# Designing a minibinder against arsenate reductase

The target is arsenate reductase from a Methylococcaceae bacterium.

Target sequence: MMITIYGLTNCDTVKKARLWFDERQLEYKFHDIRSGGLTLETLKQFSARLDDWQILLNRKGMTWRKLSPEQQKCCTKIETALPLIAQNRTLMKRPVIDNGVVLLVGFDTRMYEKHLL

Starting binder: GSHSSSYSEEIEEEIEMIRILIEILEIMEEYLLRQAENGGSSNAEELERIRYMLEDLEIRLDNLEEQQQ

The two are predicted to dock like this:
Amino acid sequence: MMITIYGLTNCDTVKKARLWFDERQLEYKFHDIRSGGLTLETLKQFSARLDDWQILLNRKGMTWRKLSPEQQKCCTKIETALPLIAQNRTLMKRPVIDNGVVLLVGFDTRMYEKHLL
Amino acid sequence: GSHSSSYSEEIEEEIEMIRILIEILEIMEEYLLRQAENGGSSNAEELERIRYMLEDLEIRLDNLEEQQQ
Repeated sequence: MMITIYGLTNCDTVKKARLWFDERQLEYKFHDIRSGGLTLETLKQFSARLDDWQILLNRKGMTWRKLSPEQQKCCTKIETALPLIAQNRTLMKRPVIDNGVVLLVGFDTRMYEKHLL
Repeated sequence: GSHSSSYSEEIEEEIEMIRILIEILEIMEEYLLRQAENGGSSNAEELERIRYMLEDLEIRLDNLEEQQQ
């Protein structure tokens, strides 16, 4: 089973996840979302696999805080939120880990231990 | 260790510096976008570079703010 980690190399949560995998000698493919891996189509597929697509949204970072009130309102509906994330990929939480069965969002070792070991 | 309050002040200073840099780059981005709309020359490479730098700074800011939580 191929595990894919989506993210950006300089993001601390992504570095932590990759270290967690490396320490356990778990194989994975790293997908750098700068190389076009965070398209609207990809975001739609991610959102469809989550109970709540809103867990993809990084509301704690600077990118969220600098959005206008109108743009923040767009993030209450999936149809307008996903294009905005595609245009501002730091609005997506990182990493996103796909093990072929489940999609895990963010750095959470309890979820990693439950689903990846 | 003996400089924990100084360490927190250093992180806050870096956060503020990064916010200023982001603001400057956003002004540059806006300027280039307006030139493109007004029929100016294509600035696609420069816009891409600015957006790349903005993204890196925002990631650095997120990392620093997470350390304070």

All structures and outcomes here are computed predictions, not experimental measurements.

## Trial 1: Glu58 to Arg

Glu58, on the binder's second helix, hydrogen bonds to target Thr63 and forms a salt bridge with target Lys66. With Arg here, predicted affinity is about the same, and the starting design remains the current lead. Arg58 only grazes Thr63, while binder Ile22 picks up packing against target Met62. The glutamate's polar contacts appear dispensable.

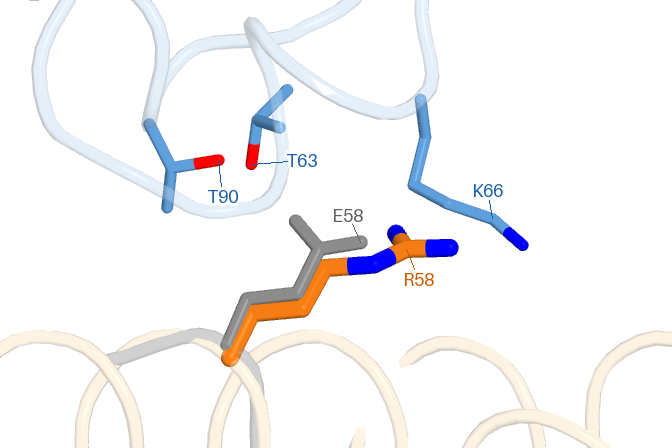
Glu58 to Arg beside target Thr63, Lys66 and Thr90, with the old side chain gray, the new one orange and the target blue. In every panel, a dashed line is a polar contact in that particular model; the text counts only contacts that most of the models share.

## Trial 2: Glu58 to Tyr

The same glutamate, partner of target Thr63 and Lys66, becomes aromatic. The modelled interface holds level, and the change is not kept. Tyr58 lies against target Met62, Thr63 and Lys66, and binder Tyr52 gains a backbone hydrogen bond with target Arg34. Position 58 seems to accept quite different chemistries.

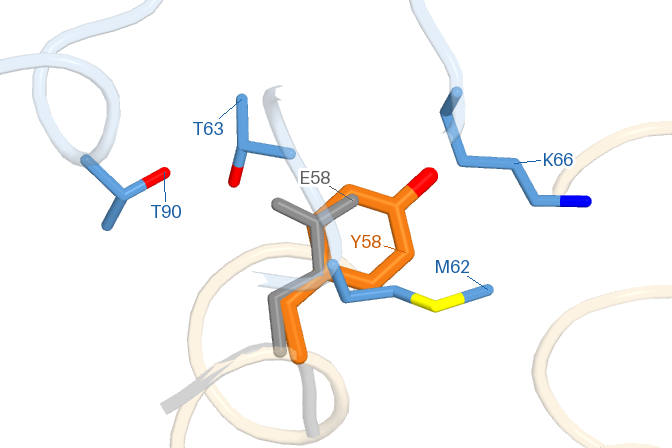
Glu58 to Tyr, with target Met62, Thr63, Lys66 and Thr90.

## Trial 3: Ile59 to Gly

Binder Ile59, on the second helix, nestles against target Leu8, Asn10, Cys11 and Thr90. Predicted affinity is far lower with Gly, so Ile stays. The variant has no reliable placement on the target. Glycine probably leaves this patch unfilled, and it may also loosen the helix.

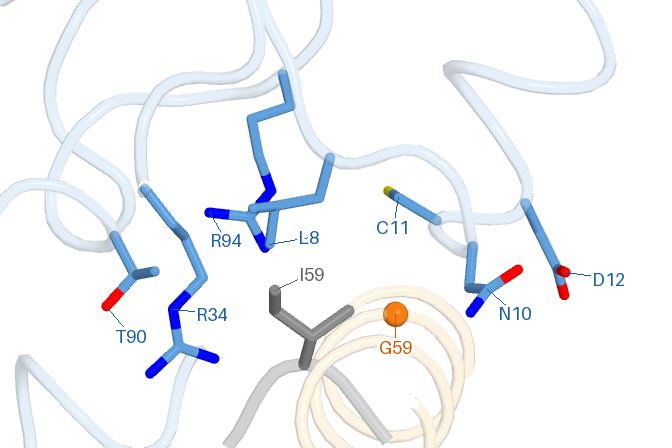
Ile59 to Gly, with target Leu8, Asn10, Cys11, Asp12, Arg34, Thr90 and Arg94.

## Trial 4: Ile59 to Asn

A polar side chain of similar size replaces the isoleucine that covers target Leu8, Asn10, Cys11 and Thr90. The modelled interface deteriorates sharply, and the change is dropped. Again the binding geometry is uncertain. Bulk alone seems insufficient, perhaps because burying an amide costs its hydrogen bonds to water.

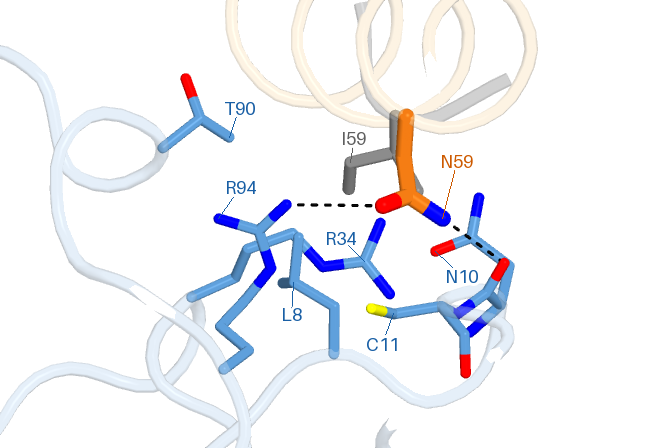
Ile59 to Asn, with target Leu8, Asn10, Cys11, Arg34, Thr90 and Arg94.

## Trial 5: Asp62 to His

Binder Asp62, on the second helix, rests on target Gly61 and hydrogen bonds to the backbone of target Met62. Histidine gives lower predicted affinity and is set aside. No dependable pose emerges, but a small carboxylate plausibly fits against this backbone better than a larger, mostly neutral ring.

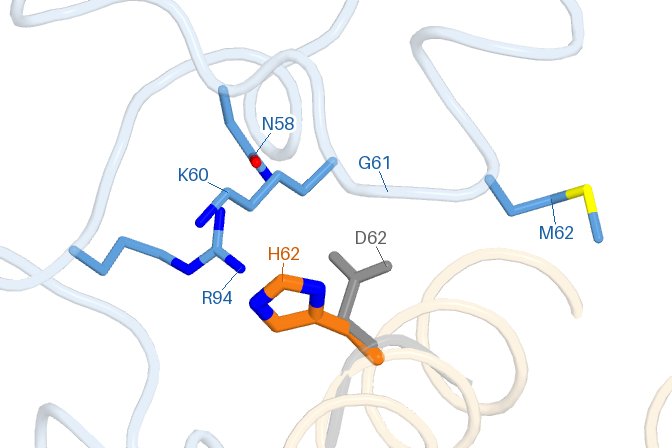
Asp62 to His, with target Asn58, Lys60, Gly61, Met62 and Arg94.

## Trial 6: Ile59 to Glu

This change brings an acid to the site where Ile59 meets target Leu8, Asn10, Cys11 and Thr90. Predicted affinity is lower, though less severely than with Gly or Asn, and Ile is retained. The pose is unresolved, so contacts cannot explain the milder loss. Together, the substitutions suggest a need for nonpolar bulk.

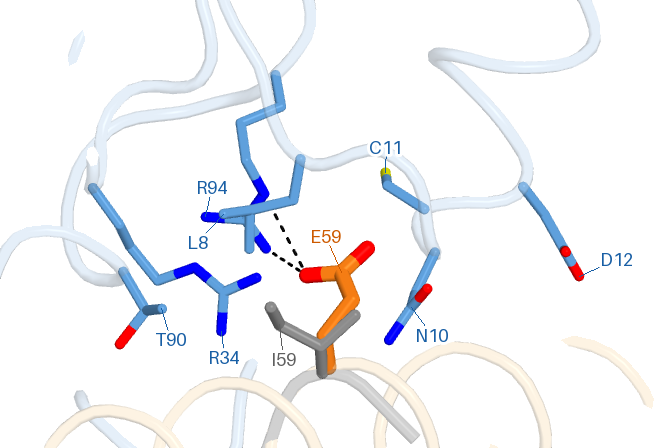
Ile59 to Glu, with target Leu8, Asn10, Cys11, Asp12, Arg34, Thr90 and Arg94.

## Trial 7: Tyr52 to Ala

Binder Tyr52, on the second helix, leans on target Arg34 and hydrogen bonds to it. Trimming it to Ala leaves predicted affinity essentially unchanged, and the current lead stands. Ala52 makes no lasting contact with the target, which suggests that the tyrosine contributes little net benefit.

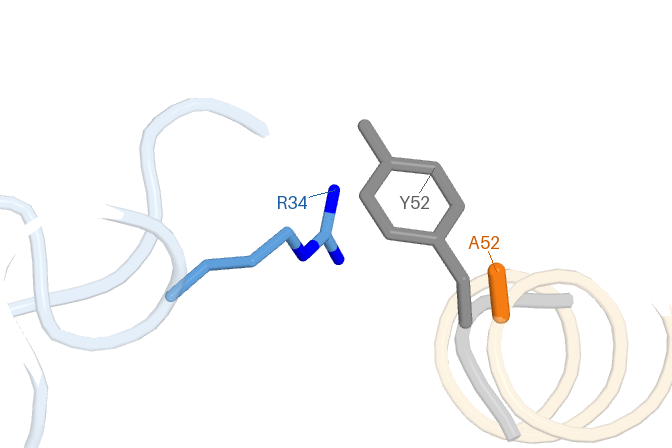
Tyr52 to Ala, with target Arg34.

## Trial 8: Glu55 to Asp

Binder Glu55, on the second helix, forms salt bridges with target Arg34 and Arg89 and packs against the latter. With Asp, the modelled interface deteriorates badly, so Glu stays. The variant cannot be placed with confidence. Since the charge is preserved, the likely problem is reach, as Asp is one methylene shorter.

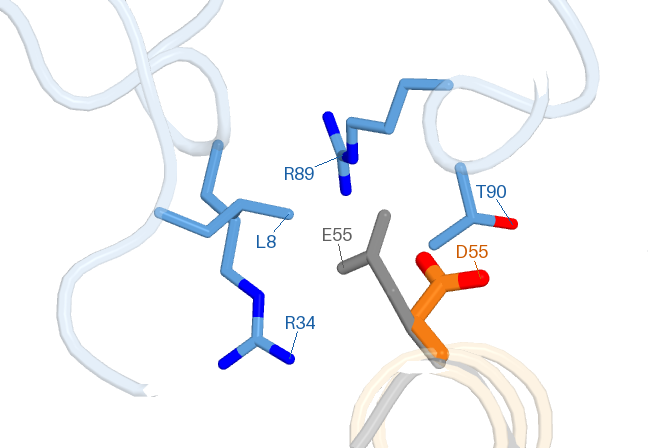
Glu55 to Asp, laid onto the earlier design's pose, with target Leu8, Arg34, Arg89 and Thr90.

## Trial 9: Leu21 to Ala and Glu58 to Ala

Leu21, on the binder's first helix, has no persistent target contact, whereas Glu58 engages target Thr63 and Lys66. Predicted affinity is higher with the pair of alanines, and this design becomes the current lead. Ala21 also makes no persistent contact, Ala58 just brushes Thr63, and binder Glu55 now packs against target Arg34. Alanine favors helices, which may help, but the contacts offer no clear explanation and neither change can be credited alone.

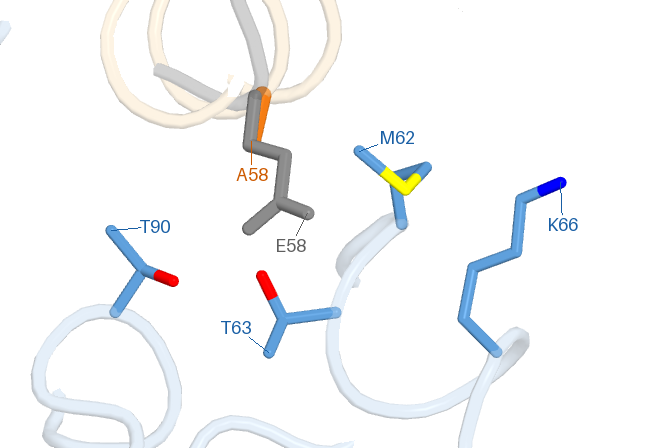
Glu58 to Ala, with target Met62, Thr63, Lys66 and Thr90.

## Trial 10: Glu55 to Lys

In the current lead, Glu55 both packs and pairs with target Arg34 and Arg89. Reversing its charge makes predicted affinity much lower, and the change is discarded. No convincing pose is found. Lysine presumably replaces attraction to these arginines with repulsion.

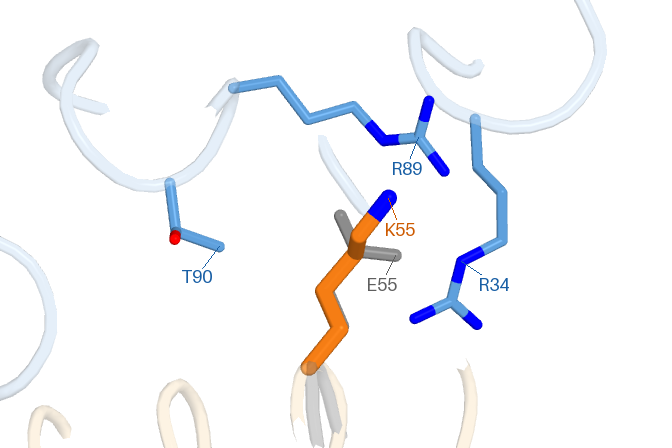
Glu55 to Lys, laid onto the earlier design's pose, with target Arg34, Arg89 and Thr90.

## Trial 11: Glu55 to Asp

The shorter acid is now tried in the alanine-bearing lead, where Glu55 bridges target Arg34 and Arg89. Once more the modelled interface deteriorates steeply, and Glu is kept. The binder's placement is again uncertain. The repeat supports the inference that length matters here as well as charge.

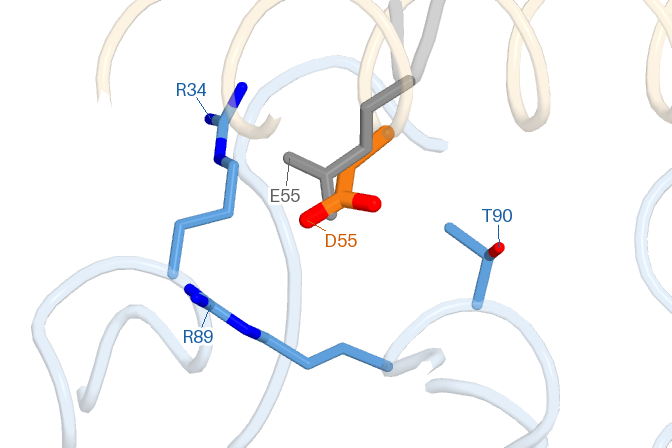
Glu55 to Asp, with target Arg34, Arg89 and Thr90.

## Trial 12: Tyr52 to Leu

An aliphatic side chain replaces the tyrosine that packs and hydrogen bonds with target Arg34. The modelled interface improves, giving a new current lead. Leu52 keeps the packing without the hydrogen bond. Elsewhere, binder Glu55 stops packing on Arg34, and binder Asp62 loses a hydrogen bond to target Asn58 and a salt bridge to target Arg94, both present in the previous lead. These losses do not explain a gain. Leucine may simply suit the arginine's hydrocarbon stem better than bulky Tyr or short Ala.

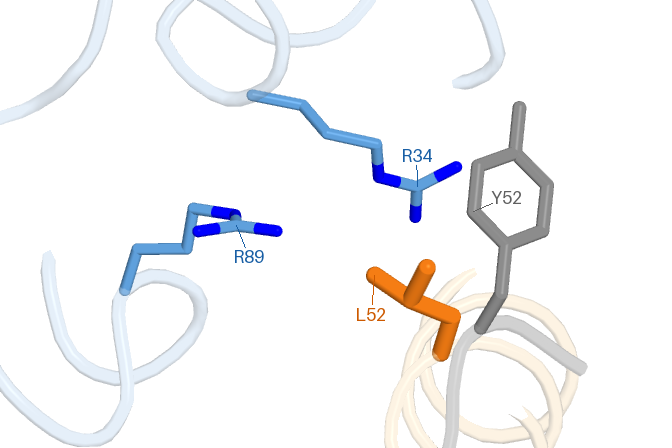
Tyr52 to Leu, with target Arg34 and Arg89.

## Trial 13: Glu66 to Arg

Binder Glu66, near the end of the second helix, makes only glancing contact with target Thr13. Predicted affinity holds steady with Arg, and the change is not adopted. Arg66 settles against Thr13, while binder Asp62 loses its packing on target Gly61. Charge seems to matter little at this position.

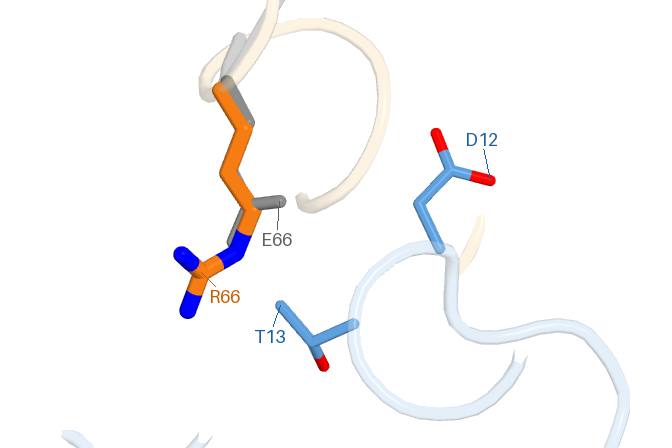
Glu66 to Arg, with target Asp12 and Thr13.

## Trial 14: Leu52 to Ile and Glu65 to Gln

Binder Leu52 rests on target Arg34, and binder Glu65 forms a salt bridge with target Arg65. Together the changes leave the modelled interface about as good as before, so the current lead stays. Ile52 still packs on Arg34, and Gln65 hydrogen bonds to Arg65. Each substitute seems to do a similar job, although opposing effects could be cancelling.

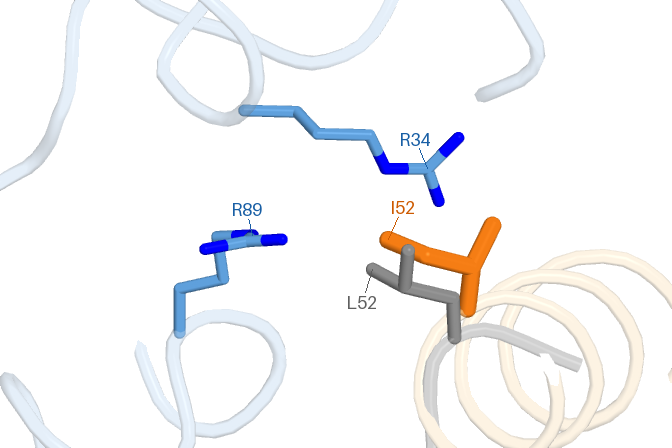
Leu52 to Ile, with target Arg34 and Arg89.

## Trial 15: Glu55 to Lys and Ala58 to Ser

Binder Glu55 pairs with target Arg34 and Arg89 and packs on Arg89 and Thr90, while binder Ala58 skims target Met62 and Thr63. Predicted affinity is far lower, and neither change is kept. The variant finds no well-defined pose. Lys55 was very damaging alone in trial 10 and could account for this result, leaving the effect of Ser58 unknown.

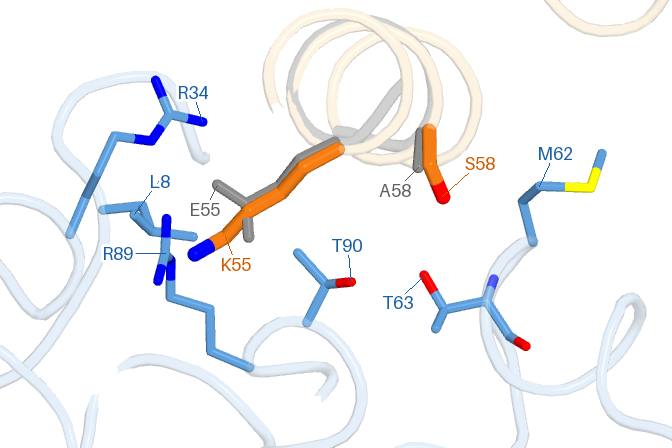
Glu55 to Lys and Ala58 to Ser, laid onto the earlier design's pose, with target Leu8, Arg34, Met62, Thr63, Arg89 and Thr90.

## Trial 16: Asp56 to Tyr

Binder Asp56, on the second helix, forms a salt bridge with target Arg34. The modelled interface deteriorates greatly with Tyr, so Asp remains. Tyr56 packs on target Asn10 instead, and neighboring Glu55 loses both its salt bridge to Arg34 and its packing on target Thr90. The ring probably disrupts the cluster of charges around Arg34 in addition to removing an acid from it.

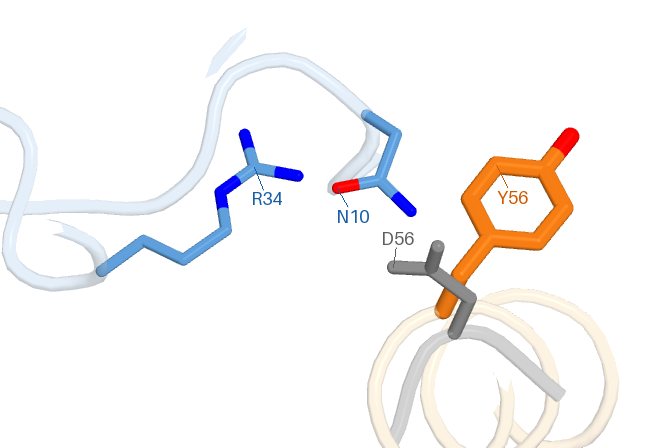
Asp56 to Tyr, with target Asn10 and Arg34.

## Trial 17: Leu61 to Tyr

Binder Leu61, on the second helix, lies against target Met62. Tyrosine gives higher predicted affinity, and this design takes over as the current lead. Tyr61 spreads across target Gly61, Met62 and Arg65 and hydrogen bonds to Arg65. Binder Ile22 gains packing on Met62, and binder Asp62 recovers its links to target Asn58 and Arg94. A broad ring with a polar tip likely suits this mix of greasy and charged surface.

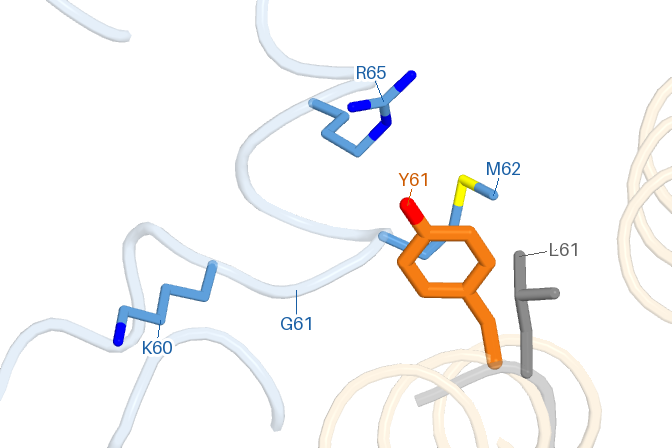
Leu61 to Tyr, with target Lys60, Gly61, Met62 and Arg65.

## The final design

The best design overall comes from trial 17 and carries Leu21 to Ala, Tyr52 to Leu, Glu58 to Ala and Leu61 to Tyr. Its predicted affinity is far higher than that of the starting binder, and its interface is modelled with confidence.

Final binder: GSHSSSYSEEIEEEIEMIRIAIEILEIMEEYLLRQAENGGSSNAEELERIRLMLEDLAIRYDNLEEQQQ

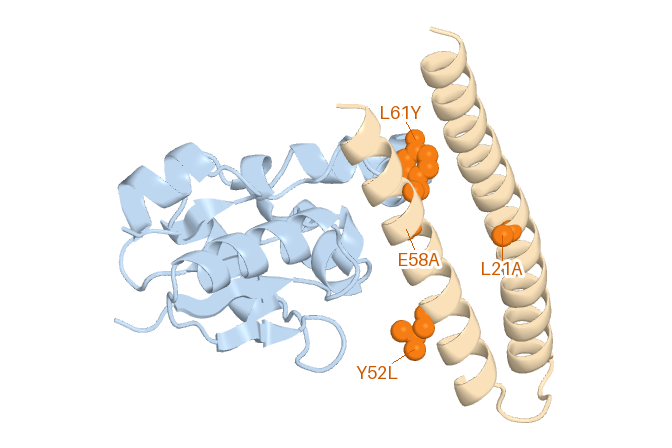
The whole final complex, with the target pale blue, the binder pale orange and side chains that differ from the start as orange spheres.

## What this target wants from a binder

The predictions favor an interface carried mainly by the binder's second helix. Position 59 needs nonpolar bulk, here Ile, against target Leu8, Asn10, Cys11 and Thr90. Position 55 needs the charge and length of Glu to reach target Arg34 and Arg89, supported by Asp56 beside Arg34. Binder Asp62 suits target Asn58, Arg94 and the Met62 backbone.

Around this core, the predictions favor a medium aliphatic side chain at binder position 52 and Tyr at 61, over target Met62 and Arg65. Binder positions 58 and 66 appear tolerant. Binder Asn63 hydrogen bonds to target Asn10 and Asp12, and binder Glu26 pairs with target Lys66, but neither is varied, so their importance is untested.

The changes to avoid in the binder are Gly or polar side chains at 59, a shorter acid or a positive charge at 55, and bulky rings in place of Asp56 or Asp62.